# Tuning a minibinder against ribonuclease VapC

The target was VapC from Pseudomonadota, a ribonuclease of the kind found in bacterial toxin–antitoxin systems.

Target sequence: MIVADSSAIIAIAFGEPEAVLFQRVLAETSDCHCSAVTFTECVMVLIGKRAATPLHAVEALFDDLKVRPAVLDLEQARLASEAFVRFGKGRHPASLNLGDCFSYALAKSLNAPLLYKGNDFSHTDIVSAAATGARP

Starting binder, a helical protein of 70 residues: MKLSRKARKVLASSPEFRKDLTIYVRFLKRVFNNDPDKVAESLFNSGRLDKAKKRYGVTREDAKEIVEEL

The predicted pose of the binder on its target:
Amino acid sequence: MIVADSSAIIAIAFGEPEAVLFQRVLAETSDCHCSAVTFTECVMVLIGKRAATPLHAVEALFDDLKVRPAVLDLEQARLASEAFVRFGKGRHPASLNLGDCFSYALAKSLNAPLLYKGNDFSHTDIVSAAATGARP
Amino acid sequence: MKLSRKARKVLASSPEFRKDLTIYVRFLKRVFNNDPDKVAESLFNSGRLDKAKKRYGVTREDAKEIVEEL
């Protein structure tokens, strides 16, 4: 089981250099989730890049990648708030933004590694799904 | 449709790369309403073919053949 941050999904959708690695990590897991906030963030970023991007194209992309958005509830919002208190932008070198806090919260609640691009979570206690070689 | 030698080399490079191209091309087809010229142009400019362009001289026509195969 892994959690995907928006940075990994966007890298795949934009054809960034990391896309093949991230796709391999996703293909090697049978169980990948993301925050519902992550889904919305991806929609906003993809439309920002190509304004004609329809919502159903993003939905189909998530289906093709087998990334399942998790239900967003008050428990997740509370965990994401706690993540901001610990690691938030302006408070800690990790500098987590809103989307990061929800990715962090879901990964911690599932005790799962997070798939993310670059160093976005390297100053937190989150385990990277890419760095561990997340093998089946 | 018949694939060029270059397009065949791209699709045969690895199973992981072929799967990445397949997912990406499906996404682009939805974005561009299956317009094969727009999908192929976007694939060609995406960076996914950079190594093949340098190594084999993959062209926009090769990218269009890949799009139609996938």

The site on VapC combined nonpolar helical residues, including A13, F14, V20, L46 and L61, with polar and charged ones such as Q23, R24, R50 and D64. It also took in a loop running from G15 to P17.

Every structure and binding outcome described here was computed, and none was measured. Each round made one or more swaps in the parent sequence, the best binder up to that point.

## Round 1: D20E, Y24F and Y56K

D20E and Y24F in helix 2 were examined with Y56K in helix 4. Together they enhanced predicted binding. D20 had rested against target V20 and Q23, whereas the longer E20 formed a salt bridge with R24 and a backbone hydrogen bond with Q23. The ring at binder position 24 moved from target A13 to F14 and G15, while position 56 stayed out of contact. Binder R48 also gained hydrogen bonds to target G15 and Q23. All three swaps were kept, although this round could not apportion the credit.

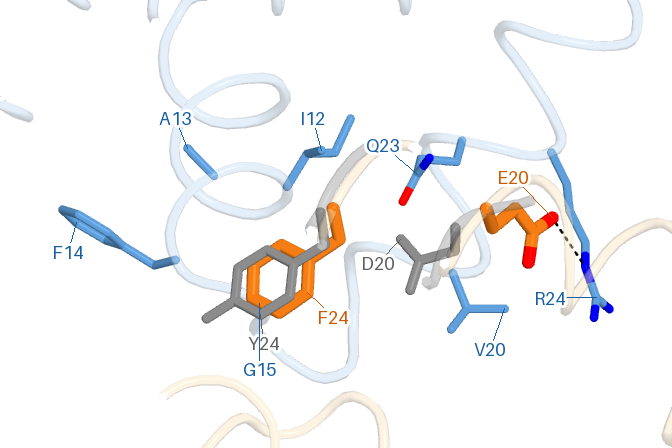
D20E and Y24F near target A13, F14, G15, Q23 and R24, with old side chains gray, new ones orange and target residues blue. Each close-up shows one of several predicted models, with close polar atoms joined by dashes; the text counts only contacts that most of the models share.

## Round 2: E20Y

The E20Y variant was expected to bind far more weakly than the parent sequence. Tyrosine lay against target A19, V20 and Q23 but gave up the glutamate's salt bridge and hydrogen bond. Binder G47 and R48 also lost their backbone bonds to target G15, suggesting that the bulky ring disturbed the wider fit.

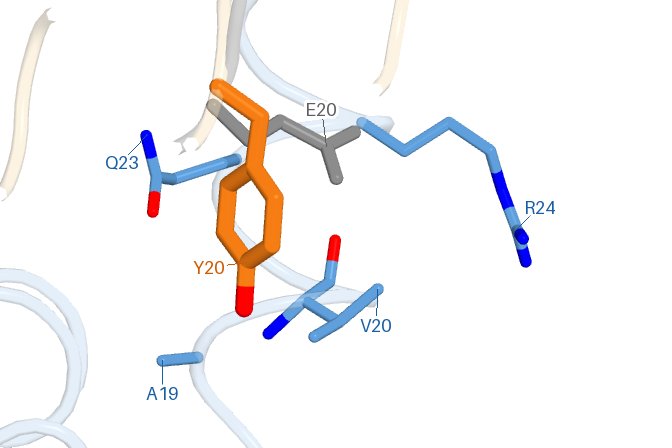
E20Y beside target A19, V20, Q23 and R24.

## Round 3: I23N and R48L

I23N in helix 2, with R48L in the loop after helix 3, produced much looser predicted binding. I23 had nestled against target D64 and L65, and R48 had hydrogen-bonded to target I12, G15 and Q23. The variant could not be placed reliably. Lost nonpolar packing, lost hydrogen bonds or both may have been responsible.

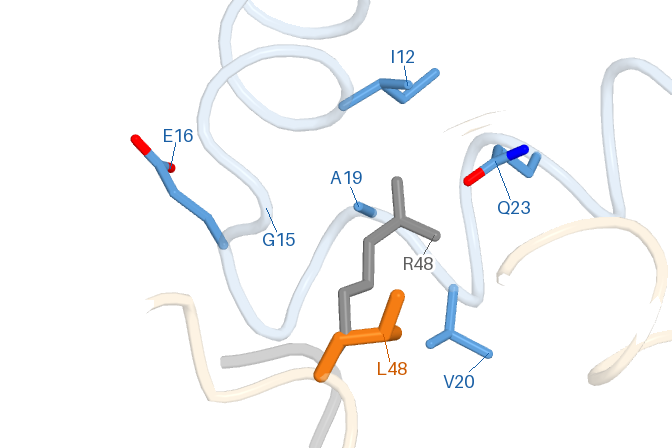
R48L, overlaid on the parent's pose, near target I12, G15 and Q23.

## Round 4: F27Y and D50W

F27Y in helix 2 and D50W in helix 4 appeared detrimental to modelled binding. Y27 met the same target residues as F27, namely A13, A57 and L61. W50 lost the aspartate's faint contact with target P17, and binder R48 lost its backbone bond to G15. A hydroxyl may have suited the nonpolar patch poorly, but neither swap was tested alone.

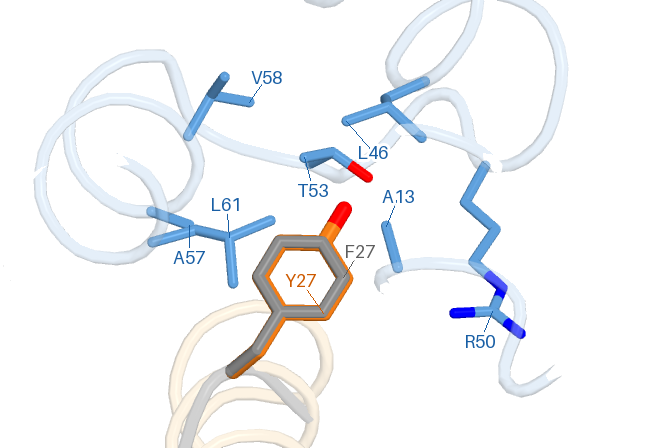
F27Y among target A13, L46, A57 and L61.

## Round 5: E20D

Here the reversion E20D was examined, and it greatly diminished predicted binding. Aspartate hydrogen-bonded to target Q23 and touched V20, but no longer reached R24. Binder R48 also lost its bond to Q23. Since the charge was unchanged, the extra methylene of glutamate probably supplied useful reach.

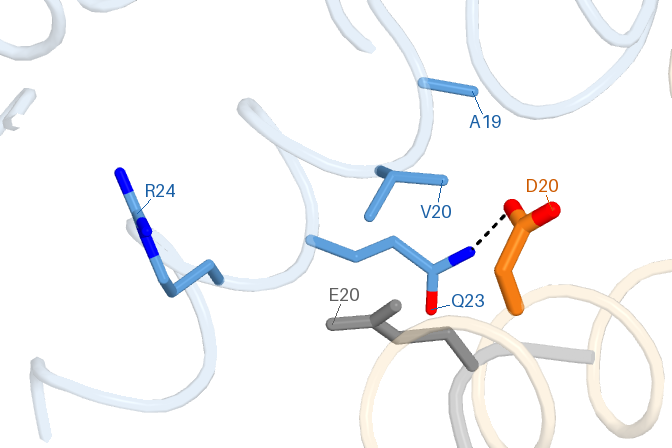
E20D with target V20, Q23 and R24.

## Round 6: F24Y and R48M

The variant carrying F24Y and R48M was predicted to bind far more weakly than the parent sequence. One swap added a hydroxyl to the ring that had faced target F14 and G15, and the other removed the loop arginine's hydrogen-bonding tip. No dependable pose emerged, and the two effects could not be separated.

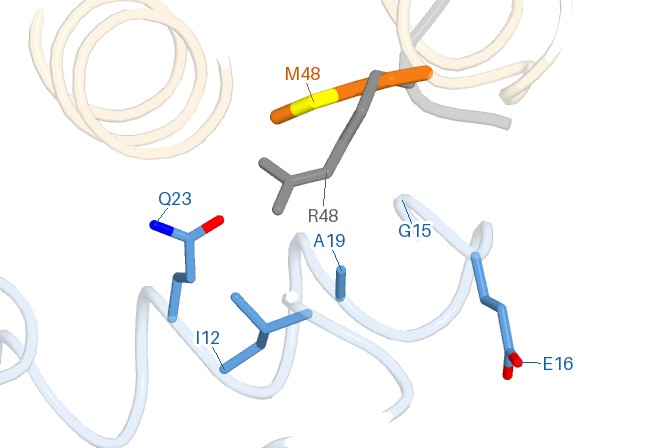
R48M, superimposed on the parent's pose, near target I12, G15 and Q23.

## Round 7: G47T

G47T in the binder loop produced looser computed binding. Threonine kept the glycine's backbone bond to target G15, added hydrogen bonds to the backbone of G15 and E16, and pressed against E16 and P17. However, binder S46 lost its contact with G15, and R48 its backbone bond. The branched side chain may have gained contacts at its neighbours' expense.

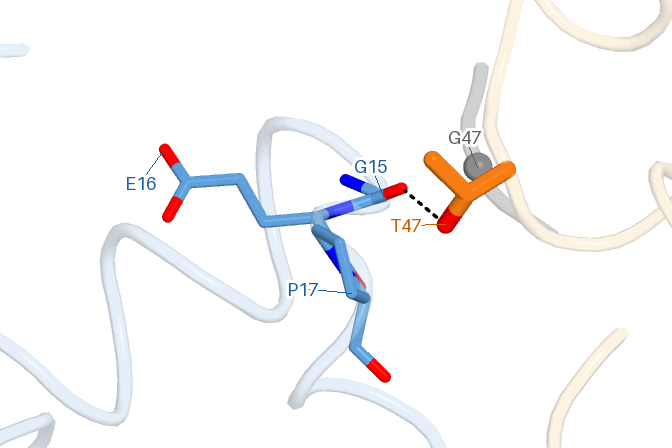
G47T against target G15, E16 and P17.

## Round 8: R30N

R30N in helix 2 appeared highly detrimental to predicted binding. Arginine had stretched across target A57 and A60 and formed a salt bridge with D64. The short, neutral asparagine presumably could not fill both roles, although its complex was too uncertain to interpret.

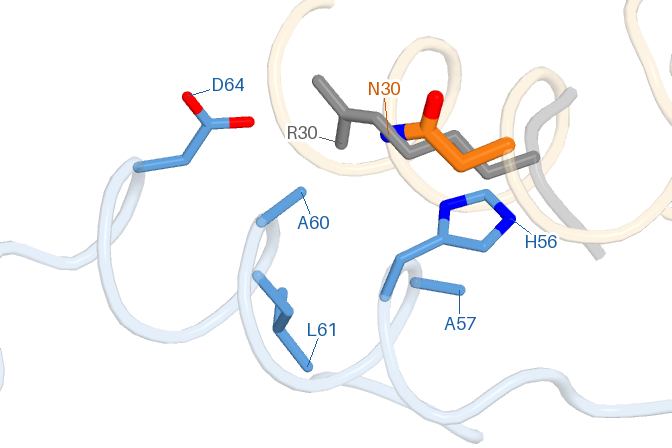
R30N near target A57, A60 and D64.

## Round 9: F17W

When F17W in helix 2 was examined, predicted binding was essentially unaffected. Phenylalanine had only grazed target V20 and R24. Tryptophan settled against V20, while binder R48 lost its hydrogen bond to the backbone of target I12. The larger ring brought no net gain and was not kept.

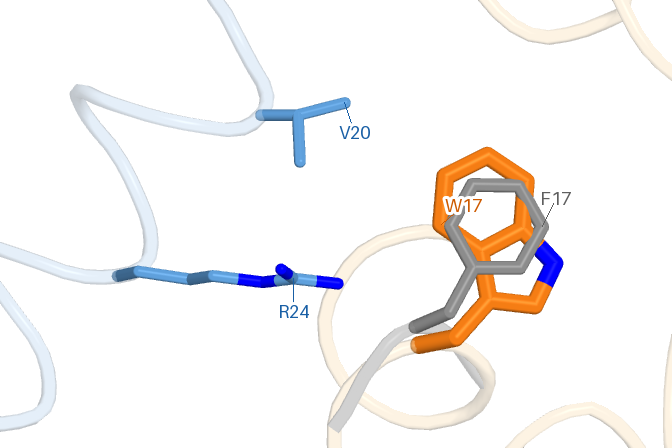
F17W beside target V20 and R24.

## Round 10: R48I

The R48I variant was expected to bind much more weakly than the parent sequence. Isoleucine could not offer the arginine's side-chain hydrogen bonds to target I12 and Q23, and its branching near the backbone may have fitted the loop badly. Without a trustworthy pose, the cause remained uncertain.

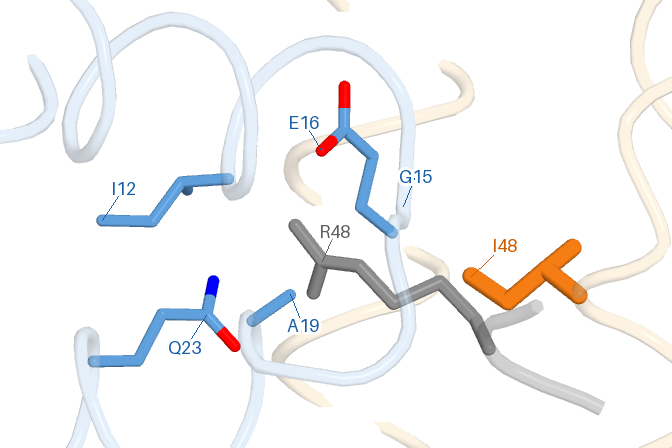
R48I near target I12, G15, A19 and Q23.

## Round 11: R30Y

R30Y produced far looser predicted binding, and the binder found no well-defined placement. Tyrosine offered bulk but no positive charge for target D64. Together with R30N, this suggested that the position depended on a long, cationic side chain.

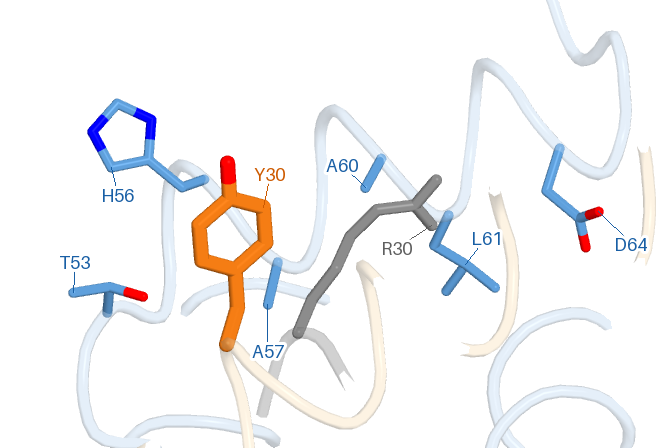
R30Y with target A57, A60 and D64.

## Round 12: F17Y and S42E

F17Y, paired with S42E in helix 3, appeared beneficial to modelled binding. S42 had hydrogen-bonded to target R50, whereas E42 lay along it and formed a salt bridge. Y17, as marginal as F17 before it, merely brushed target R24, and binder F27 gained contact with L46. The new charge pair was a plausible explanation, though it was not isolated. Both swaps were carried forward.

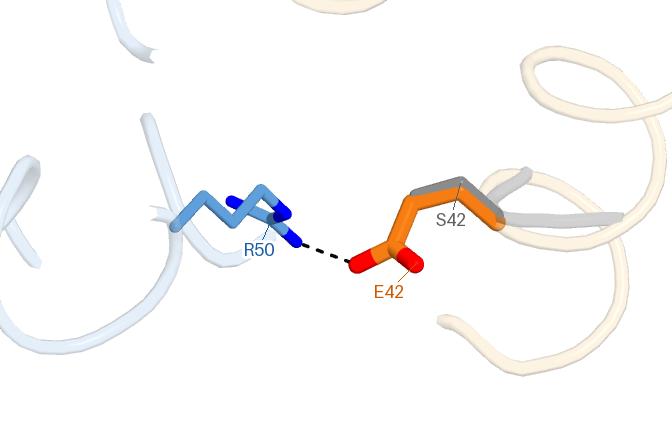
S42E beside target R50.

## Round 13: E16S, F24H and E65S

E16S and F24H in helix 2 were examined with E65S in helix 5. They diminished predicted binding. Histidine kept the ring's contacts with target F14 and G15 and added a hydrogen bond to the I12 backbone, but binder E20 lost its packing against R24. Binder positions 16 and 65 made little or no contact before or after. The more polar ring may have been costly to bury, though the other swaps could have contributed.

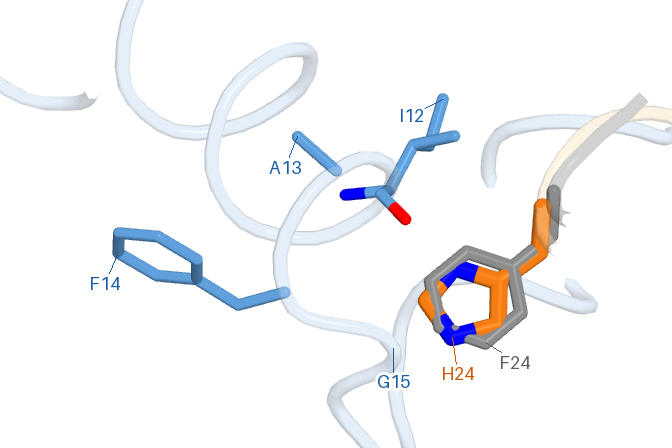
F24H among target I12, A13, F14 and G15.

## Round 14: E16Q, Y17Q and E20Q

With E16Q, Y17Q and E20Q in helix 2, the variant was predicted to bind about as tightly as the parent sequence. Q16 skimmed target R24 and A27, Q17 made no lasting contact, and Q20 retained only its packing against target Q23. Glutamine matches glutamate in length, so size may have mattered more than charge at position 20. The swaps were not kept.

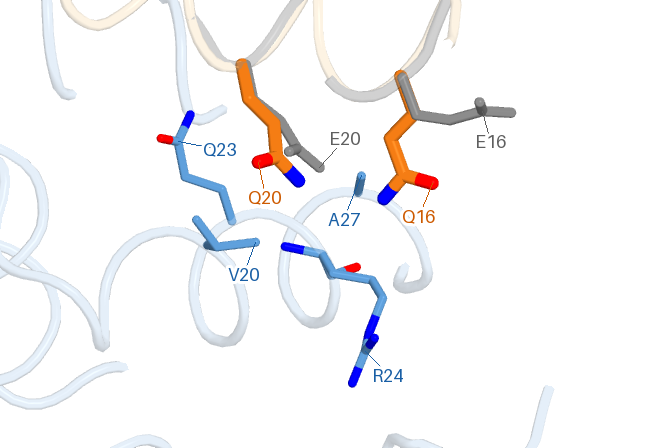
E20Q and E16Q near target V20, Q23, R24 and A27.

## Round 15: R48M

R48M alone produced tighter predicted binding. Methionine gave up the arginine's hydrogen bonds to target G15 and Q23 and lay against V20. Binder Y17 also came to rest on V20, and I23 on target Q23. A flexible, unbranched nonpolar chain apparently fitted where isoleucine had not. The same swap had fared poorly in round 6, but there it accompanied F24Y and the parent lacked Y17 and E42. This time it was kept.

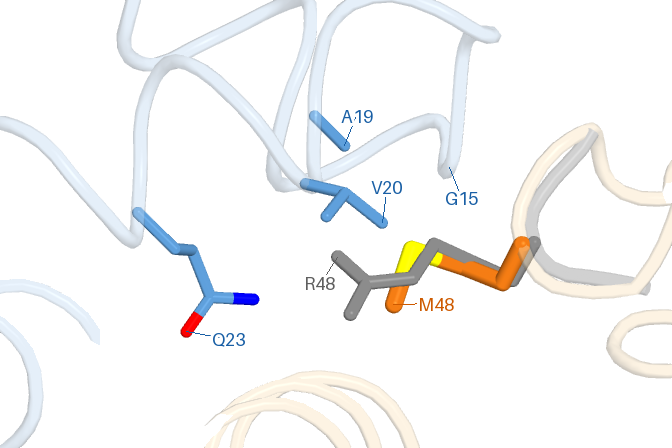
R48M with target G15, A19, V20 and Q23.

## Round 16: E16Y, E20Y and E42Y

E16Y, E20Y and E42Y together appeared detrimental to computed binding. Binder position 16 lost its contact with target R24. Y20 covered target V20, Q23 and R24, and Y42 leaned on R50, but both salt bridges disappeared. Aromatic packing seemed an inadequate substitute for glutamate beside these arginines.

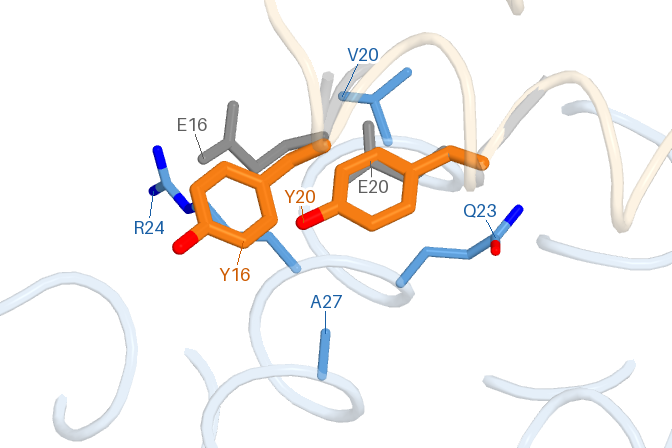
E20Y and E16Y near target V20, Q23, R24 and A27.

## Round 17: G47A

Here G47A was examined, and it enhanced predicted binding. Alanine preserved the backbone bond to target G15 and added packing against target E16 and P17, while binder E42 gained packing against R50. A methyl group probably filled the space with less disturbance than threonine, although the two were tried in different parents. A47 joined the parent sequence.

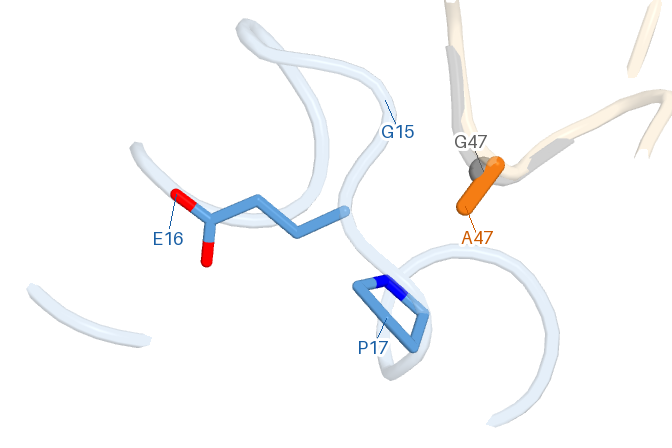
G47A against target G15, E16 and P17.

## Round 18: R55K

The R55K variant was expected to bind about as tightly as the parent sequence. This helix 4 position made no persistent target contact with either side chain, and its charge was conserved. R55 was retained.

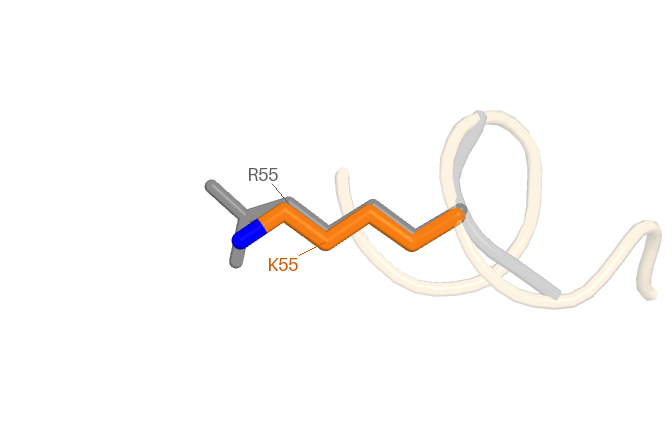
R55K, with no target residue near enough to draw.

## Round 19: M1S

M1S at the binder's N terminus produced looser predicted binding and was discarded. Neither residue engaged the target. Elsewhere, binder E42 lost its hold on target R50, while V31 gained contacts with target A51 and A52. The local contacts did not explain these shifts.

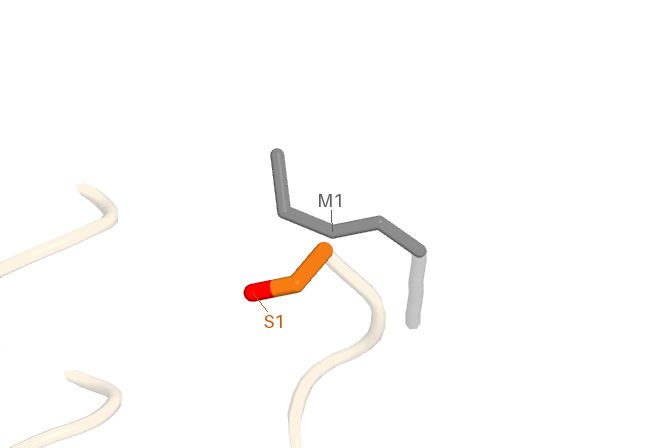
M1S, with no target residue within drawing range.

## The resulting binder

The best design came from round 17: MKLSRKARKVLASSPEYRKELTIFVRFLKRVFNNDPDKVAEELFNSAMLDKAKKRKGVTREDAKEIVEEL

It carried F17Y, D20E, Y24F, S42E, G47A, R48M and Y56K. Its interface was modelled with confidence, and it was predicted to bind far better than the starting design.

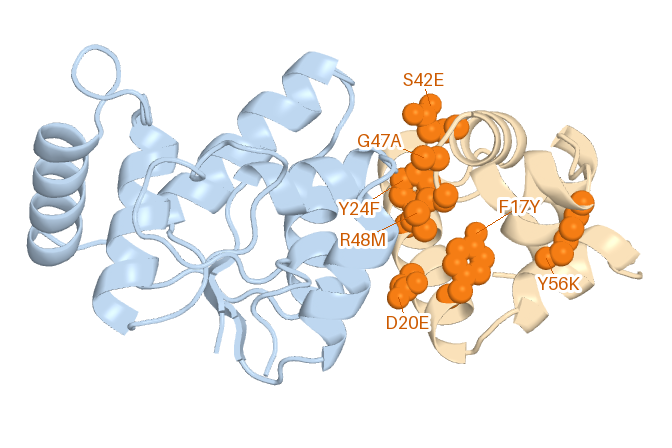
The final complex, with the target pale blue, the binder pale orange and side chains that differ from the start as orange spheres.

## What VapC wanted from a binder

Along binder helix 2, the predictions favored nonpolar I23, F24 and F27, which together covered target A13, F14, L46, L61 and L65. More polar replacements fared worse, though always alongside other swaps. Around this core, binder E20, R30 and E42 paired with target R24, D64 and R50, respectively. Position 20 seemed to need a slender chain of glutamate's length, and position 30 did far better with arginine than with asparagine or tyrosine. Position 17 was more tolerant.

In the binder loop, the predictions favored a small alanine at 47, backbone-bonded to target G15, and a flexible methionine at 48 against target V20. They argued against β-branched residues at either loop position, and against aspartate or tyrosine at 20.